Q: What is the target, and where does the binder sit?

A: The target is UDP-N-acetylglucosamine kinase. The site spans a helix, several strands and nearby loops, with aromatic side chains bordered by charged ones. All structures and binding effects here are computed, not measured, and may be mistaken.

Q: The target sequence is MTERRLVIVGGPNGSGKTTFAEEFVTRFAIPYLGADALASTLAPADPLSVRVEAGKLFVRRLSALIEAGESCVVESTLAGKALGRHISRARERGYEVSLVFVTLDSADLCVARIQERVARGGHHVPVEDIRRRFGRARSLFWQHYRRLADNWQLFSNSREGFELLAIGQFEQVSEAAPDSFAAFLLSLEEHREQSTL

The starting minibinder is DDDDDDDKKVKKIKRQLKNVKKLIKNLLKEAKKNGDKRGIFFTLVLLVPVLAMLREQRAFLSSAGDDDDDDDDFEDLFDELQ

This is the structural model for those sequences.
Amino acid sequence: MTERRLVIVGGPNGSGKTTFAEEFVTRFAIPYLGADALASTLAPADPLSVRVEAGKLFVRRLSALIEAGESCVVESTLAGKALGRHISRARERGYEVSLVFVTLDSADLCVARIQERVARGGHHVPVEDIRRRFGRARSLFWQHYRRLADNWQLFSNSREGFELLAIGQFEQVSEAAPDSFAAFLLSLEEHREQSTL
Amino acid sequence: DDDDDDDKKVKKIKRQLKNVKKLIKNLLKEAKKNGDKRGIFFTLVLLVPVLAMLREQRAFLSSAGDDDDDDDDFEDLFDELQ
């Protein structure tokens, strides 16, 4: 391995981020790490019962991979800032850090997909919490995580499939879908005004 | 009526691919101009989700009567840069 690569595939559950993560695993031949997948491995019949344990294992394995200089694909919702210190550590160790963020087309679609999961036996989540978490992941991507990575890509997903909205390096932005990207940015401002960000 | 919806979807997909091709071409041009390995890597990282996206679109384009082979060009580019 001539280069150290950390590929972060982020976005809400149900956005299709696993599709991209699997493609990176295949095309780069590098290991995959995700807390939901660890939970399913630890307790295939009831992954929710081991959510905290899976999260701790995820952090330990990610730290170990970075300390060893190993490349990997990481899947995370990015609804919190915790991954930031691991990104900073990786950059100190010479990693190229790439961020691929996949959002759902709207908060309403996110609510609908989560409510469908709840109807099939998942935990009830208040709509206001779903909207806040959806907004927080998207805000953290734009305000925080994209600035930590060496490069980033923003996709949306709808019932018609994936759409590339924009790519960038730090503050440089190149738009693939200007109207959809403008709508994404506008939605961030509405969330920010309505929350205690 | 269904033919009109398929036709509009095909045009939308082709416009997105045209924009994606332009972004990739510009990234490579800048990377080669500057001798920038990071730009080559960014192009590789961009190609991966693009190839996954195209694989999902391929069956639809074929069933709508459009036999465009744009995905082969992206596969060749990925192999070249790898």

The first candidate carries two binder mutations, Gln16Asn and Phe41Asp. Gln16 rests against target Glu163, and Phe41 against target Arg5. What happens?

A: It ranks higher and becomes the incumbent, the design that later candidates build on and are compared with. Asn16 keeps the Glu163 contact and hydrogen-bonds to the backbone of target Leu164. Asp41 forms a salt bridge with Arg5 and a hydrogen bond with target Thr2, despite lying near the target's negative Glu96. Better polar pairing probably helps, but neither mutation can be credited alone.

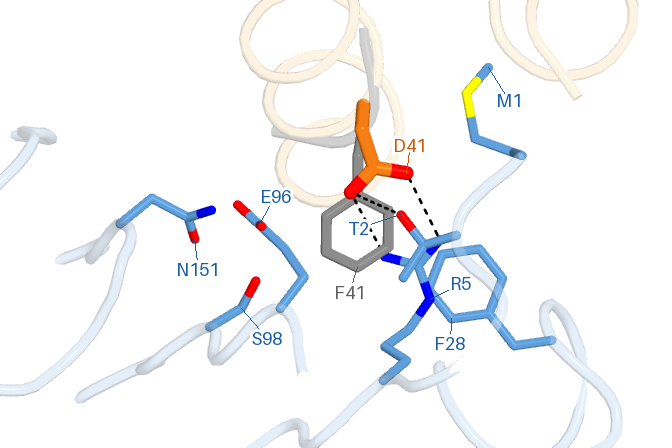
Phe41Asp near target Thr2, Arg5 and Glu96, with the old side chain gray, the new one orange and target residues blue. The close-ups each come from a single predicted structure, whose polar contacts are dashed; some don't hold up in repeat predictions, and the text doesn't count them.

Q: Binder Lys37 has no lasting target contact. What about Lys37Glu?

A: It is predicted to be neutral, and the incumbent stays. Glu37 only grazes target Met1, so its charge probably matters little.

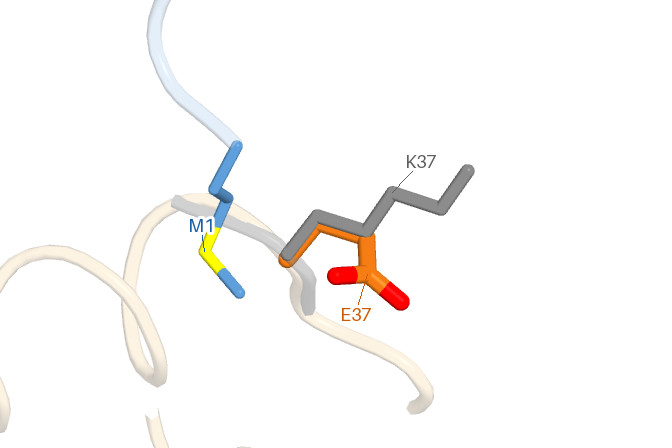
Lys37Glu beside target Met1.

Q: Next come Asn16Ala and Leu81Ala. Asn16 touches target Glu163 and Leu164, while Leu81 has no steady partner.

A: The pair is predicted to be tolerated, without displacing the incumbent. Neither alanine holds a contact, and binder Asn19 loses its hydrogen bond to target Ala176. Binder Val45 gains a backbone hydrogen bond to target Gln153, which may compensate. Asn16's bond appears dispensable here.

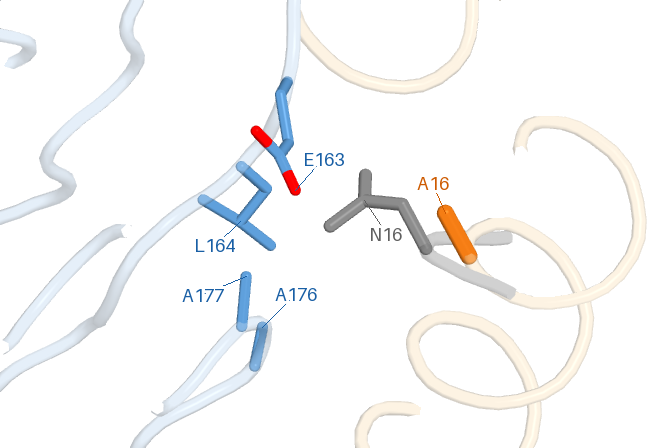
Asn16Ala with target Glu163, Leu164, Ala176 and Ala177.

Q: Binder Arg55 forms a salt bridge with target Glu23, close to target Arg27. How does Arg55Glu fare?

A: Predicted affinity decreases, so Arg55 stays. Glu55 finds no stable partner, and the binder shifts on the target. The likely cause is that attraction to Glu23 turns into repulsion.

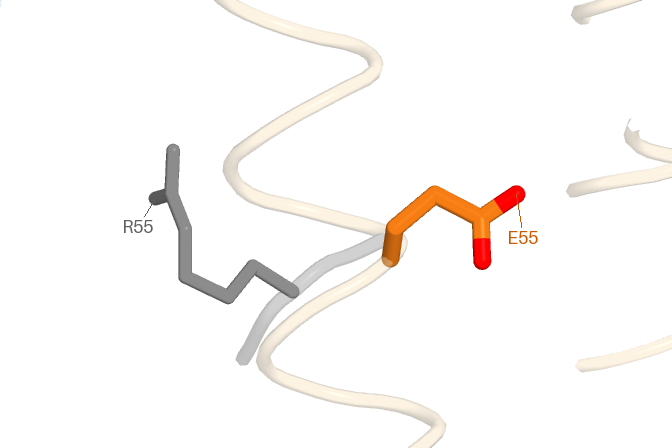
Arg55Glu, with the old binder laid onto the new pose.

Q: Pro49, in the binder's second helix, lies against target Phe20, Phe24, Val100 and Phe155. What does Pro49Ala do?

A: It is predicted to be beneficial, making this candidate the incumbent. Ala49 gives up Val100 but keeps all three phenylalanines, and binder Lys9 and Lys12 gain contacts along the target's Glu160 to Glu163 stretch. Alanine supplies the backbone NH that proline lacks, so it plausibly steadies the helix while remaining small enough to fit.

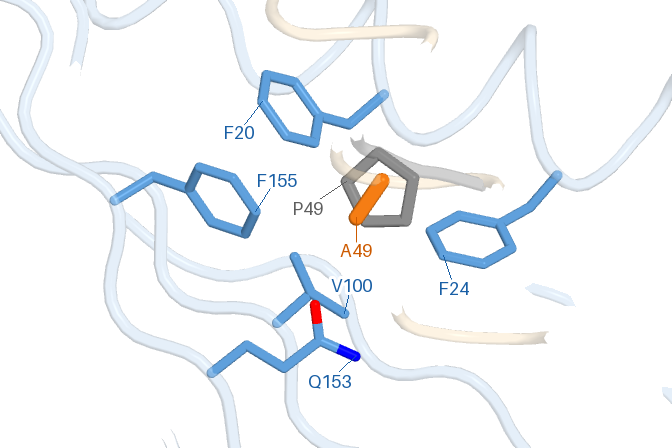
Pro49Ala among target Phe20, Phe24, Val100 and Phe155.

Q: And Asp66Ala, at a binder loop residue with no regular target contact?

A: The ranking is essentially unchanged, and the incumbent remains. Ala66 makes no steady contact either, which probably explains the indifference.

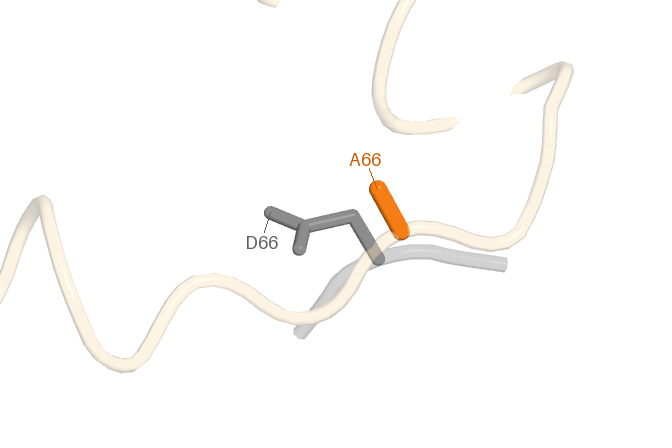
Asp66Ala, with no target residue close enough to draw.

Q: Phe60, in the binder's second helix, also lacks a consistent partner. What follows from Phe60Tyr?

A: The candidate ranks worse and is dropped. Tyr60 touches and hydrogen-bonds to target Arg113, while binder Lys9 trades its contact with target Gly161 for a bond to the backbone of target Arg159. These contacts do not clearly explain the decline.

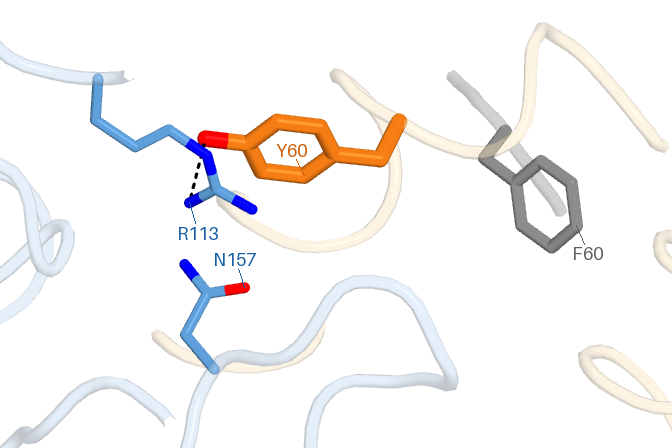
Phe60Tyr near target Arg113 and Asn157, with the old binder laid onto the new pose.

Q: Suppose Asp41Leu accompanies Phe60Tyr. Asp41 bonds to target Thr2 and Arg5, and Phe60 has no firm contact.

A: The combination is predicted to be damaging and is not kept. Leu41 still touches Arg5 but can form neither polar bond, and Tyr60 has no steady partner. Losing those bonds may hurt, but Phe60Tyr ranks lower by itself, so leucine's share is unclear.

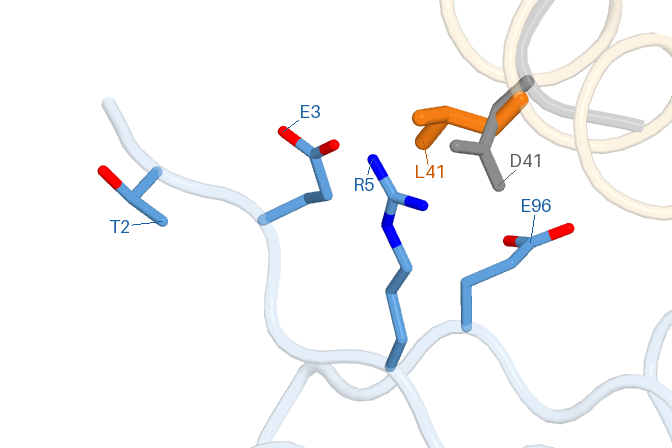
Asp41Leu near target Thr2, Arg5 and Glu96.

Q: What about Lys9Ala with Phe60Tyr? Lys9, in the binder's first helix, lies along target Arg159, Glu160 and Gly161, whereas Phe60 is unpartnered.

A: This candidate ranks below the incumbent. Ala9 retains only Glu160, which Tyr60 just brushes. The shorter side chain covers less of the target loop, although the tyrosine could account for the result.

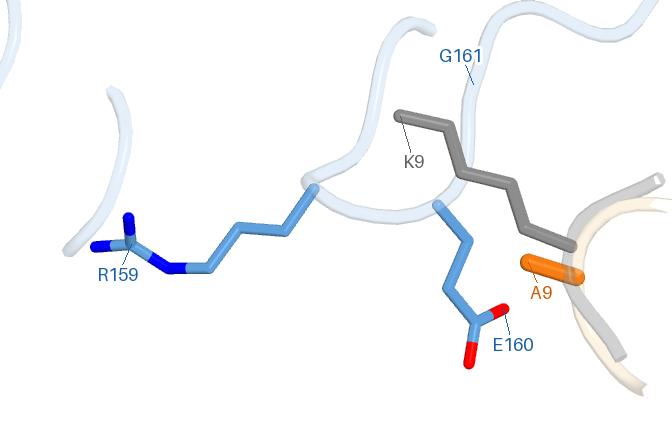
Lys9Ala beside target Arg159, Glu160 and Gly161.

Q: Binder Ala52 nestles against target Thr19, Phe20 and Glu23. How does Ala52Val compare?

A: It is predicted to be deleterious, so alanine stays. Val52 keeps Phe20 and Glu23 but loses Thr19, and the binder's first helix sheds contacts with target Glu160 and Gly161. A branched side chain may be too bulky where the helices meet.

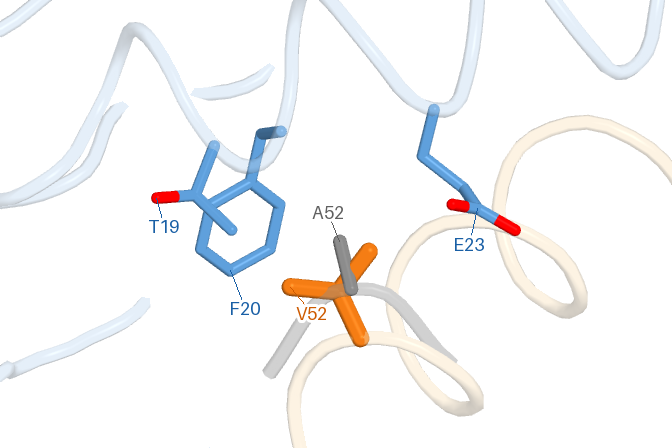
Ala52Val against target Thr19, Phe20 and Glu23.

Q: Now take Val48Ile with Phe60Tyr. Val48 contacts target Glu23, Phe24, Arg27 and Phe28, and Phe60 nothing consistently.

A: Predicted affinity decreases, leaving the incumbent in place. Ile48 touches the same residues, and Tyr60 has no lasting contact. The extra carbon finds no new partner, but its effect cannot be separated from the tyrosine's.

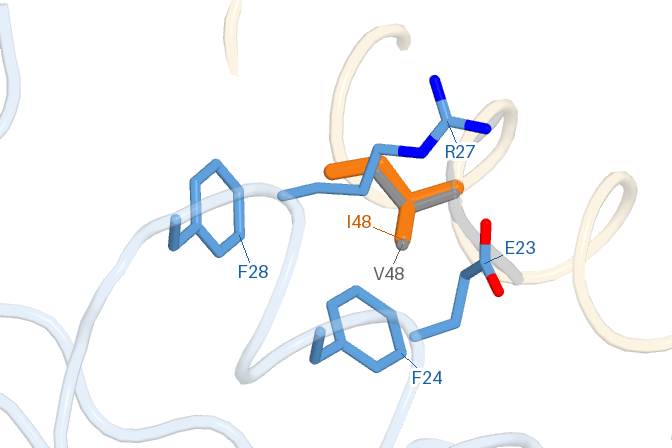
Val48Ile with target Glu23, Phe24, Arg27 and Phe28.

Q: Binder Leu51 only skims target Glu23 and Arg27. What does Leu51Arg bring?

A: It ranks lower and is set aside. Arg51 makes a salt bridge with Glu23 but sits near the positive Arg27, and binder Leu46, Val48 and Val50 each lose a hydrophobic contact. Repulsion and looser packing may outweigh the new bridge.

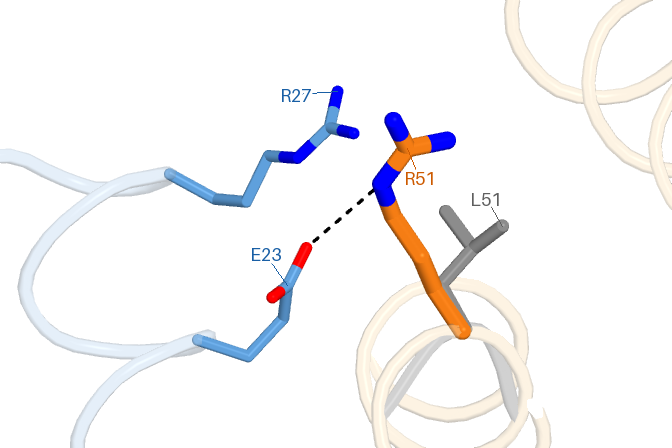
Leu51Arg beside target Glu23 and Arg27.

Q: Consider Phe60Tyr with Asp73Glu, in the binder's third helix. Neither original residue steadily touches the target.

A: The pair ranks worse, and the incumbent holds. Tyr60 leans on target Arg113, while Glu73 stays unengaged. The tyrosine is the likelier cause, since every candidate carrying it ranks lower, though the mechanism is unclear.

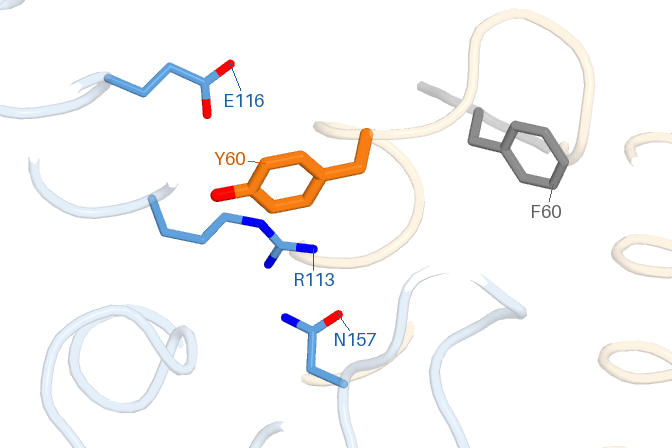
Phe60Tyr near target Arg113, Glu116 and Asn157, with the old binder laid onto the new pose.

Q: How about Val48Pro, replacing the valine that meets target Glu23, Phe24, Arg27 and Phe28?

A: That mutation is predicted to be damaging, so valine remains. Pro48 keeps only Phe24 and Arg27, and binder Arg38 loses its salt bridges to target Glu96 and Asp150. Proline probably distorts the helix as well as covering less surface.

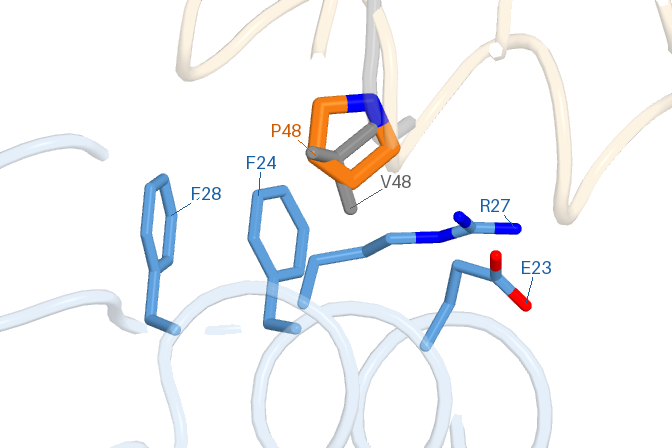
Val48Pro with target Glu23, Phe24, Arg27 and Phe28.

Q: Binder Asn16 touches target Glu163 and bonds to the Leu164 backbone. What happens with Asn16Val?

A: The candidate ranks lower and is not adopted. Val16 keeps Glu163 but loses the hydrogen bond, and binder Lys9 and Ile13 part from target Gly161. The tolerated alanine candidate also lacks that bond, so valine's branched shape, less suited to a helix, is the likelier problem.

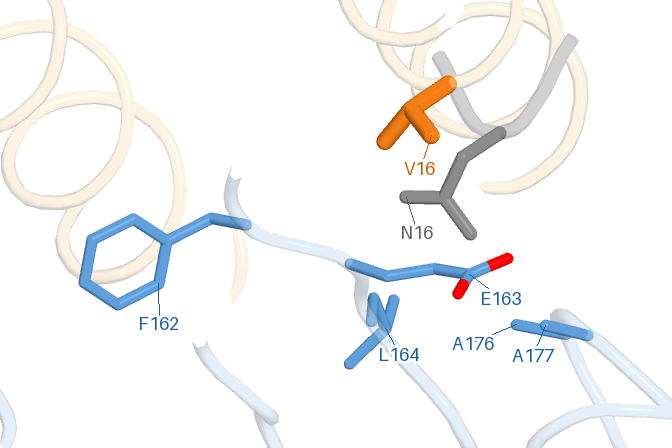
Asn16Val near target Glu163, Leu164 and Ala176.

Q: Which design is best overall?

A: The one carrying Gln16Asn, Phe41Asp and Pro49Ala, which ranks far higher than the start and has a confidently predicted interface.

Its sequence is DDDDDDDKKVKKIKRNLKNVKKLIKNLLKEAKKNGDKRGIDFTLVLLVAVLAMLREQRAFLSSAGDDDDDDDDFEDLFDELQ

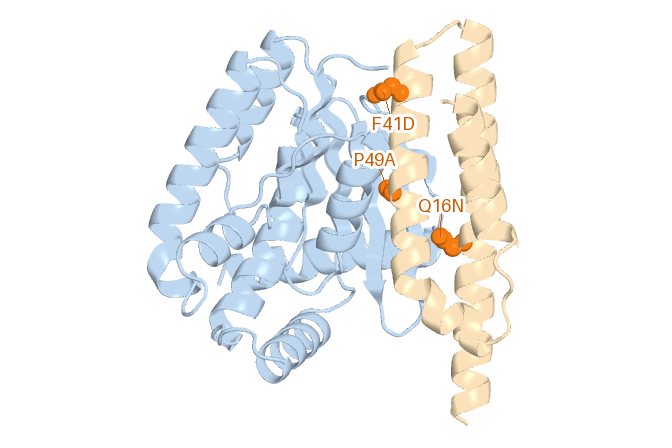
The final complex, with the target pale blue, the binder pale orange and the side chains that differ from the start as orange spheres.

Q: What does this target want from a binder?

A: The predictions favor an unbroken helix laying hydrophobic side chains on target Phe20, Phe24, Phe28 and Phe155. Binder Val45 and Val48 serve here, with small alanines at 49 and 52, while Phe42 and Leu46 cover target Ile167.

Around that core, they favor matched charges: binder Arg55 facing target Glu23, and Lys12 facing target Glu160 and Glu163. Asp41 opposite target Arg5 and Asn16 beside target Leu164 also fit, though their benefit appears only jointly.

They disfavor proline at binder positions 48 and 49, valine at 16 or 52, arginine at 51, glutamate at 55 and tyrosine at 60. An added hydrogen bond or salt bridge does not by itself ensure higher predicted affinity.